User: My starting design is a nanobody against the divalent-cation tolerance protein CutA from Planctomycetia.

Nanobody: QVQLVESGGGLVQPGGSLRLSCAASGFTISSYSMTWVRQAPGKGPEWIATIFSKGMISYADSTKGRFTISRDNAKNTLYLQMTSLKPEDTALYYCARETYWPHGGVTEDYRGPGTQVTVSS

Target: MPGEIIQIVTTTSEKESAEKIGAQILNRRLGACVQISGPVESSYWWNGRIETAREYLCTIKTVKEKFAQVERTILETHPYDKPEILATAVVEISTDYKAWLMEQLKPVKKAAPVKEENS

Predicted structure:
């Protein structure tokens, strides 16, 4: 369970929203890779009827230990107040890709705490 | 008690501009998704723009590039800046507080009475 690789999916109505979420995840080193796919047609129950919507998937490759931080980051920016956020376990992963993935998740060294400038 | 009150509507010539305001009381506007909707006579409501609770913004295709949604958190007020107005923009414009659910489902928590915009020469 420790070091378990997961994929986290959230969905948005606009591609730009998925891009903004993905950028925050990468910038915080909470995901090694973000893939944005779609559009997809979502069919779902709403007020007793099946509704459809066009959505985009934002898929984040990360480790289980980071799920809570990823979830919080998504909730901070997501256009929906109650978004879909799901994790799927990766049961097998190639050795070299896992090594690369784990390297990308290492924390970025913080700047001095006076005035935030990242350069 | 939650209250939403729109203002800034009126008669304007084609090509003109207006800024609509939606003053909110009874809640903090920056904590919620806020939406402008318009309804022309004999038509159903038409979504115009939303500023989501977390700050992202979305526009309807019909008004994208001409209308700008914004908010002033200190004044607890939502705005719609409209430019390049056309006769087809004639409608009652109202603001609403909304909750967005998975896959884009929307519940309307509150709405204002609206302000009339009439675009005519």
């Amino acid at each position: 369970m420790p070091g378990e690789i997961i994929q986290i999916v959230t969905t948005t109505s606009e591609k730009e929203s998925a891009e903004k979420i993905g950028a925050q995840i990468l910038n915080r080193r909470l995901g090694a890779c973000v893939q944005i796919s779609g559009p997809v047609e979502s069919s779902y129950w709403w007020n007793g009827r099946i509704e459809t919507a066009r959505e985009y998937l934002c898929t984040i490759k990360t480790v289980k230990e980071k799920f809570a931080q990823v979830e919080r980051t998504i909730l901070e920016t997501h256009p929906y107040d109650k978004p879909e956020i799901l994790a799927t376990a990766v049961v097998e992963i190639s050795t070299d890709y896992k090594a690369w993935l784990m390297e990308q998740l290492k924390p970025v060294k913080k700047a001095a705490p006076v005035k935030e400038e990242n350069s | 008690q939650v209250q939403l009150v729109e203002s800034g509507g009126g008669l304007v010539q084609p090509g003109g501009s207006l800024r609509l305001s939606c003053a909110a009381s009874g809640f903090t506007i920056s904590s919620y998704s806020m939406t402008w909707v318009r309804q022309a006579p004999g038509k159903g409501p038409e979504w115009i723009a939303t500023i989501f609770s977390k700050g992202m913004i979305s526009y309807a295709d019909s008004t994208k590039g001409r209308f700008t949604i914004s908010r002033d958190n200190a004044k607890n007020t939502l705005y719609l800046q409209m430019t390049s107005l056309k006769p087809e923009d004639t409608a009652l414009y109202y603001c609403a507080r909304e909750t967005y659910w998975p896959h884009g489902g929307v519940t309307e928590d509150y709405r204002g009475p609206g302000t009339q915009v009439t675009v005519s020469s």

How does it sit?

Model: The structures and binding effects here are a model's plausible estimates, not measurements. Numbering runs sequentially along each chain, without an antibody scheme.

CDR2 and CDR3 meet the target's H78–E84 loop. In CDR2, F52 and M56 rest on target P79, S53 hydrogen-bonds to target D81, and K54 lies along the target's helical L75–T77. In CDR3, Y100 pairs its backbone with target D81 and K82, while W101, H103 and T107 reach target strands bearing Y44, W46 and E55.

User: Is the S53Y+M56E+H103L candidate a stronger or weaker binder than the start?

Model: Much weaker, by prediction, with no reliable pose. The swaps remove side chains that hydrogen-bond to target D81 and E55, and put a charge where methionine lies against target P79. Any of these could contribute.

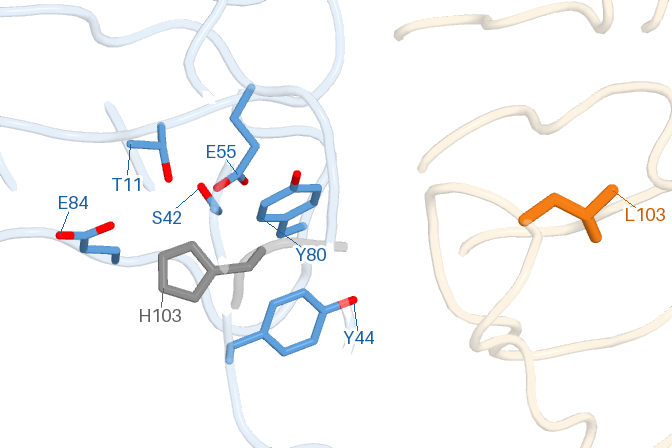
H103L is overlaid on the earlier pose near target Y44 and E55, with the old side chain gray, the new one orange and target residues blue. Here and below, any dashes link polar atoms that lie close in one sampled model; the text follows the consensus of the predictions, so the two can differ.

User: Up, down or flat: binding after G105L+T107V?

Model: Predicted sharply down, and the nanobody cannot be placed confidently. Binder G105 only grazes target Y44 and W46, so leucine may lack room there. Valine keeps the shape of binder T107 against target W46 but lacks its hydroxyl.

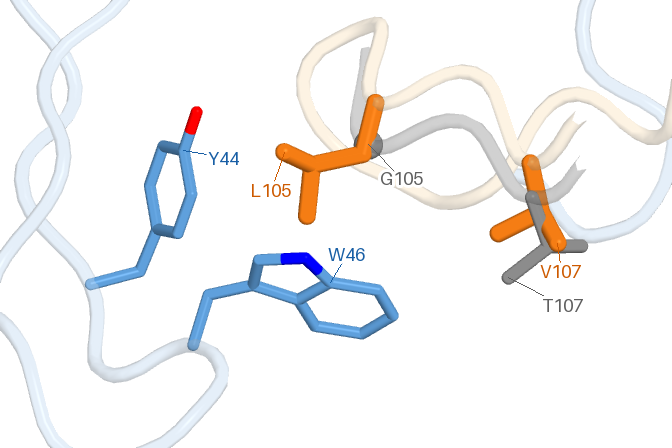
G105L and T107V appear beside target Y44 and W46.

User: Is W101V+G104V a gain, a loss or neutral?

Model: A large predicted loss, with no dependable pose. Valine offers far less surface than binder W101 spreads over target W46 and K82. It may also strain binder position 104, where glycine's backbone hydrogen-bonds to target Y80.

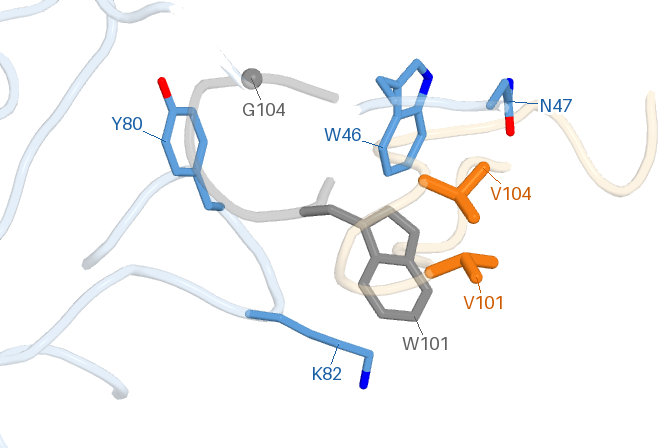
W101V and G104V are overlaid on the earlier pose near target W46, Y80 and K82.

User: Does S53R+G104Y bind more strongly or more weakly?

Model: Far more weakly in the prediction, which leaves the placement uncertain. Arginine could suit target D81, the acidic partner of binder S53, so I suspect the bulky ring replacing glycine beside target Y80.

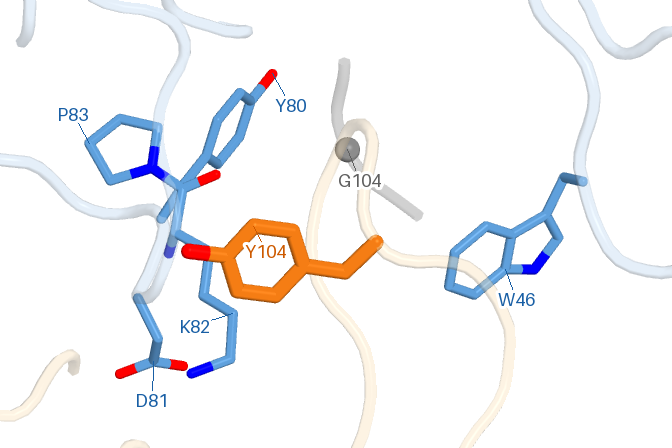
G104Y is overlaid on the earlier pose near target W46, Y80 and K82.

User: Which way does binding go with Y100R+G104L+T107S?

Model: Steeply down, as modelled, with no trustworthy new contacts. The binder gives up an aromatic ring and a flexible glycine at target Y80, plus a methyl group near target W46. Their effects cannot be separated.

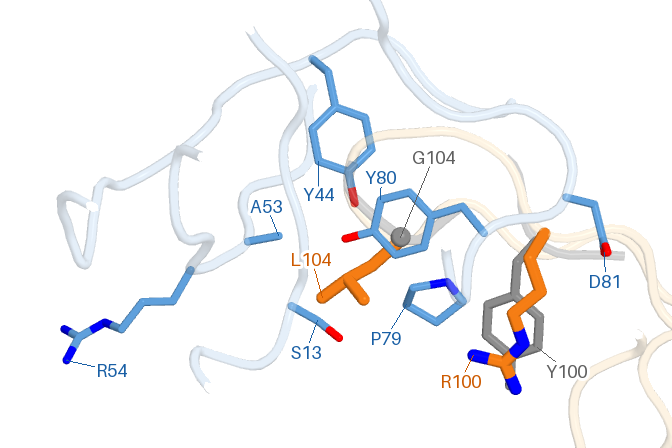
Y100R and G104L appear with target Y44, P79, Y80 and D81.

User: How would you label I57V+H103F+T107S?

Model: A large predicted loss, without a settled pose. Binder I57 has no consistent target contact, and T107S again trims a side chain touching target W46. Phenylalanine keeps a ring at binder 103 but cannot reproduce histidine's hydrogen bond to target E55, which may matter.

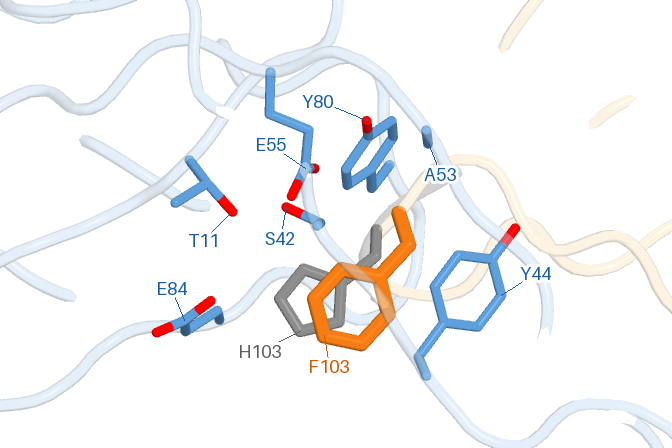
H103F appears among target S42, Y44 and E55.

User: Is I57H+Y100I+H103I stronger or weaker?

Model: Much weaker, the model predicts, and its position is unresolved. Besides altering the noncontacting binder position 57, it replaces the rings against target Y80 and Y44 with branched aliphatic chains, perhaps a poorer match for those flat surfaces.

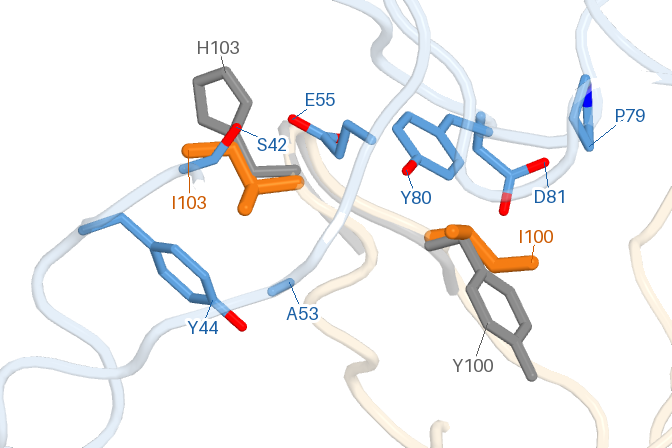
H103I and Y100I appear with target Y44, E55 and Y80.

User: Up, down or flat after S53R+T99Y+Y100H?

Model: Flat, by prediction, so the start remains the best design so far. Binder R53 turns the hydrogen bond with target D81 into a salt bridge, and binder Y99 adds contact with target K82, but binder T107 leaves target W46. Binder H100 keeps tyrosine's backbone bonds and its contact with target Y80. New contacts need not bring a net benefit.

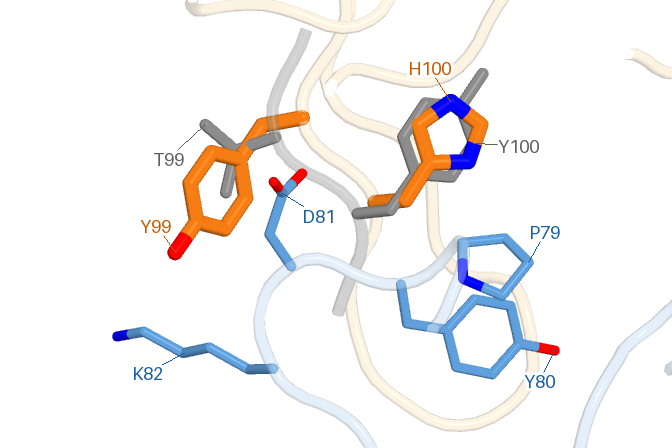
Y100H and T99Y appear along target P79, Y80, D81 and K82.

User: Gain, loss or neutral for M56Q+P102A?

Model: A predicted gain, making this the best design so far. Binder P102 simply leans on target K82, whereas alanine forms a backbone hydrogen bond with it and touches target P83 and E84. Unlike proline, alanine has a backbone NH to donate, which plausibly extends the pairing with this loop.

Binder Q56 keeps target P79 but sheds methionine's contacts with target S17, K20 and T77, and binder S58 loses its bond to target E14. Neither swap can be credited alone, and both carry forward.

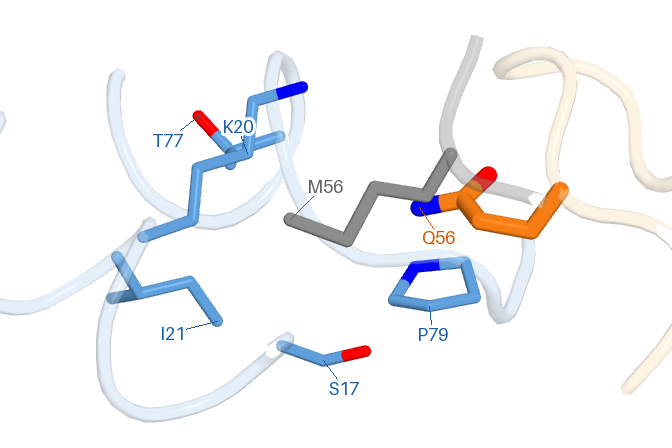
M56Q appears near target S17, K20, T77 and P79.

User: Is Y100M+H103V+G105Y stronger or weaker than that design?

Model: Predicted to be far weaker, with no credible pose. The binder loses its rings against target Y80 and Y44 and its side-chain bond to target E55, while the new tyrosine may crowd target Y44 and W46.

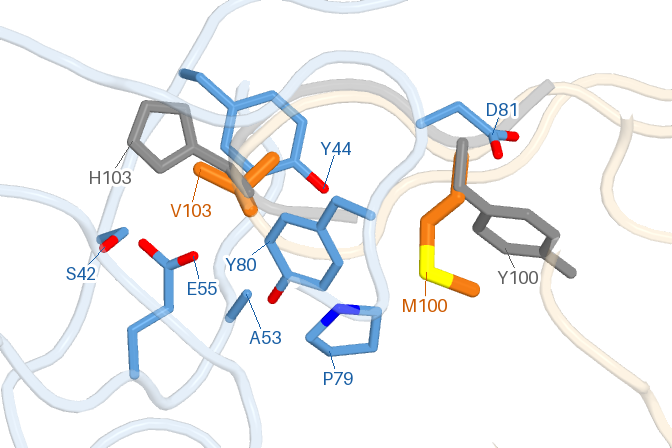
H103V and Y100M appear with target Y44, E55 and Y80.

User: Where does binding move with S33F+A102G?

Model: Far down in the prediction, with the docking uncertain. Binder S33, in CDR1, hydrogen-bonds to target D81, which phenylalanine's side chain cannot do. Glycine removes alanine's methyl near target P83 and E84 and may loosen CDR3.

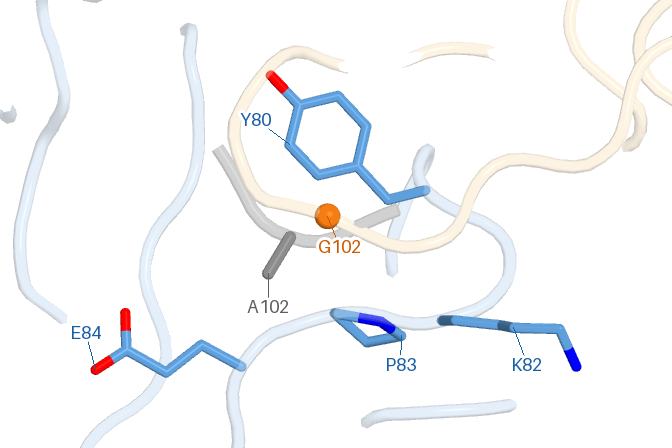
A102G is overlaid on the earlier pose beside target K82, P83 and E84.

User: What label fits S58E+E98A+W101Y?

Model: Gain, as computed, and all three swaps join the best design so far. Binder S58 has no stable contact beforehand, while E58 hydrogen-bonds to target S13 and lies against target E14, despite their like charges. Binder Y101 retains tryptophan's contacts with target W46 and K82.

Binder position 98 only brushes target D81 either way, though removing a negative charge there might ease repulsion. Which swap helps is unresolved.

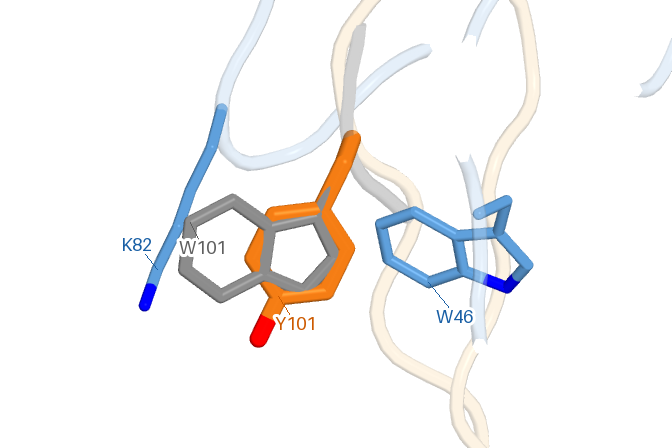
W101Y appears beside target W46 and K82.

User: Stronger or weaker with F52V+G104I?

Model: Much weaker, as predicted, and no pose is convincing. Valine shrinks the binder side chain covering target P79 and Y80, while isoleucine adds bulk where glycine skims target Y44 and Y80. Either could spoil the fit.

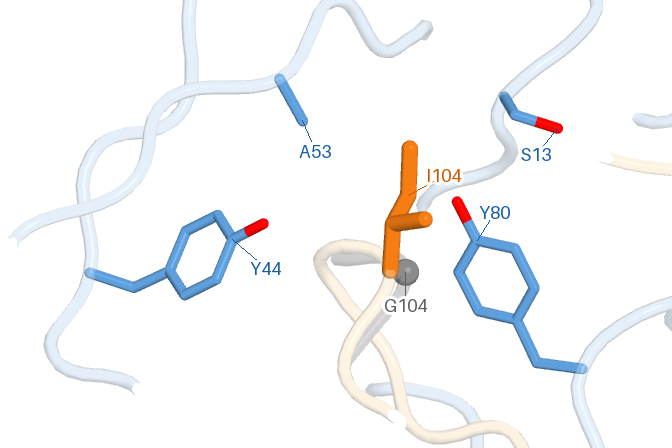
G104I appears among target S13, Y44, A53 and Y80.

User: Does Q56M+H103N send binding up, down or nowhere?

Model: Sharply down in the model, though a pose remains. Binder M56 still touches target P79 but lacks glutamine's hydrogen bond to the target T77 backbone. Binder N103 stays against target Y44 and has backbone hydrogen bonds with it and target E55, but loses histidine's packing and side-chain bond with E55. Polarity alone may be insufficient there, although the swap at 56 could also be responsible.

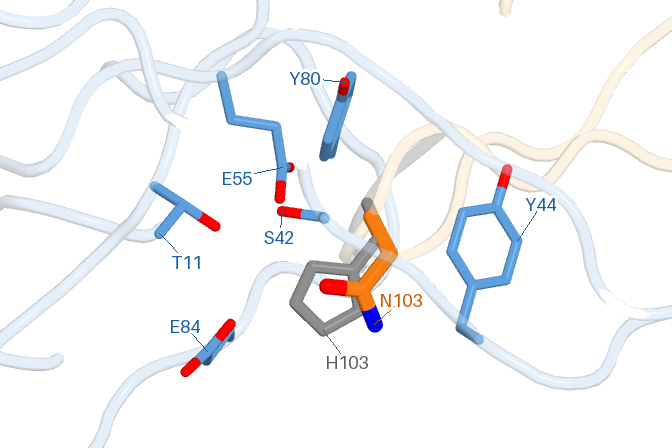
H103N appears among target S42, Y44 and E55.

User: Would you call F52D+A102Q a gain, a loss or neutral?

Model: A large predicted loss. Binder Q102 preserves alanine's contacts, but D52 hardly reaches the target loop, where phenylalanine covers P79 and Y80. The bonds from binder S53 to target D81 and binder E58 to target S13 also disappear. Trading a hydrophobic ring for a short acid seems the likelier cause.

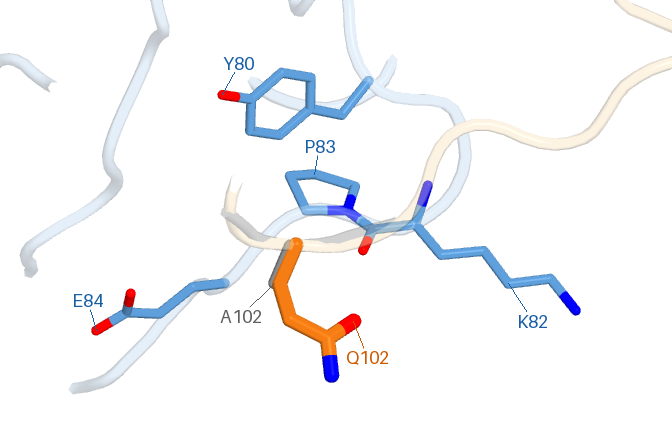
A102Q appears beside target K82, P83 and E84.

User: Is K54L+Y101F+G104P stronger or weaker than the best design so far?

Model: Expected to be far weaker, with no reliable placement. Binder K54 hydrogen-bonds to the target backbone at L75, H78 and Y80, where a helix gives way to the loop, and leucine's side chain cannot. The candidate also drops the hydroxyl of binder Y101, and proline may distort CDR3.

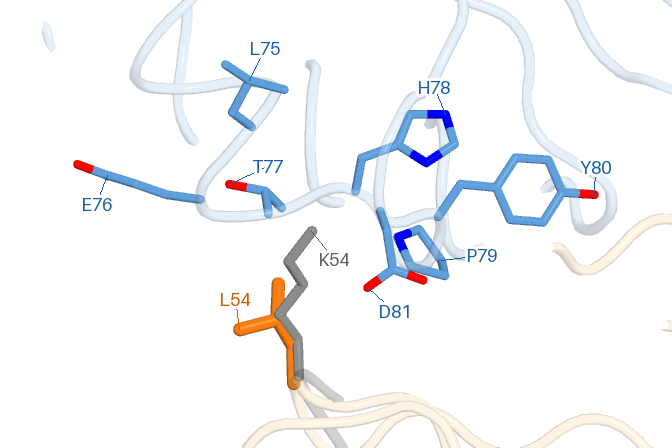
K54L is overlaid on the earlier pose near target L75, H78 and Y80.

User: Up, down or flat with Q56Y+Y100K?

Model: Far down, by prediction. Both new side chains keep their predecessors' contacts, and binder Y56 adds target K20, so the local contacts do not explain it. Elsewhere, despite some additions, binder F52 leaves target Y80, and binder S53 and V106 lose hydrogen bonds to target D81 and W46, respectively, suggesting a less favorable seating.

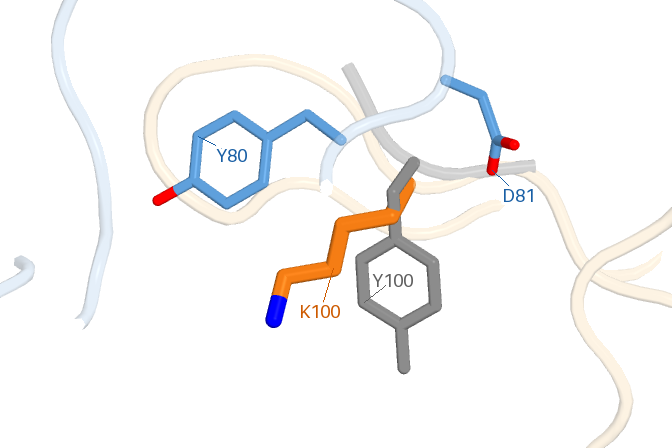
Y100K appears beside target Y80 and D81.

User: Which design comes out best overall?

Model: The one carrying M56Q+S58E+E98A+W101Y+P102A. It is predicted to bind far better than the start, with moderate confidence in its interface.

Its sequence: QVQLVESGGGLVQPGGSLRLSCAASGFTISSYSMTWVRQAPGKGPEWIATIFSKGQIEYADSTKGRFTISRDNAKNTLYLQMTSLKPEDTALYYCARATYYAHGGVTEDYRGPGTQVTVSS

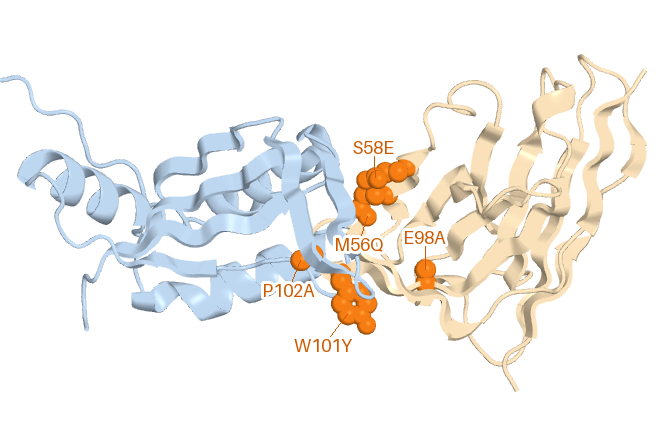
The final complex shows the target in pale blue and the binder in pale orange, with side chains that differ from the start as orange spheres.

User: What does this target want from a binder?

Model: The predictions favor a close grip on the target's H78–E84 loop, supported by contacts with the neighboring strands. Every candidate combines swaps, so preferences at single positions are inferences.

In CDR3, they favor backbone pairing from binder 100 and 102 to target D81 and K82, with a ring at 100 against target Y80 and a small alanine at 102. An aromatic at binder 101 suits target W46 and K82, and histidine at binder 103 both covers target Y44 and bonds to target E55. Binder V106 and T107 hold target W46.

In CDR2, they favor a hydrophobic ring at 52 over target P79 and Y80, surrounded by hydrogen-bonding side chains: S53 for target D81, K54 and Q56 for the backbone around the target helix's end, and E58 for target S13.

They argue against replacing binder F52 or H103, putting nonaromatic side chains at binder 100 or 101, or enlarging binder G104 and G105. Every candidate containing such a swap is predicted to bind far more weakly.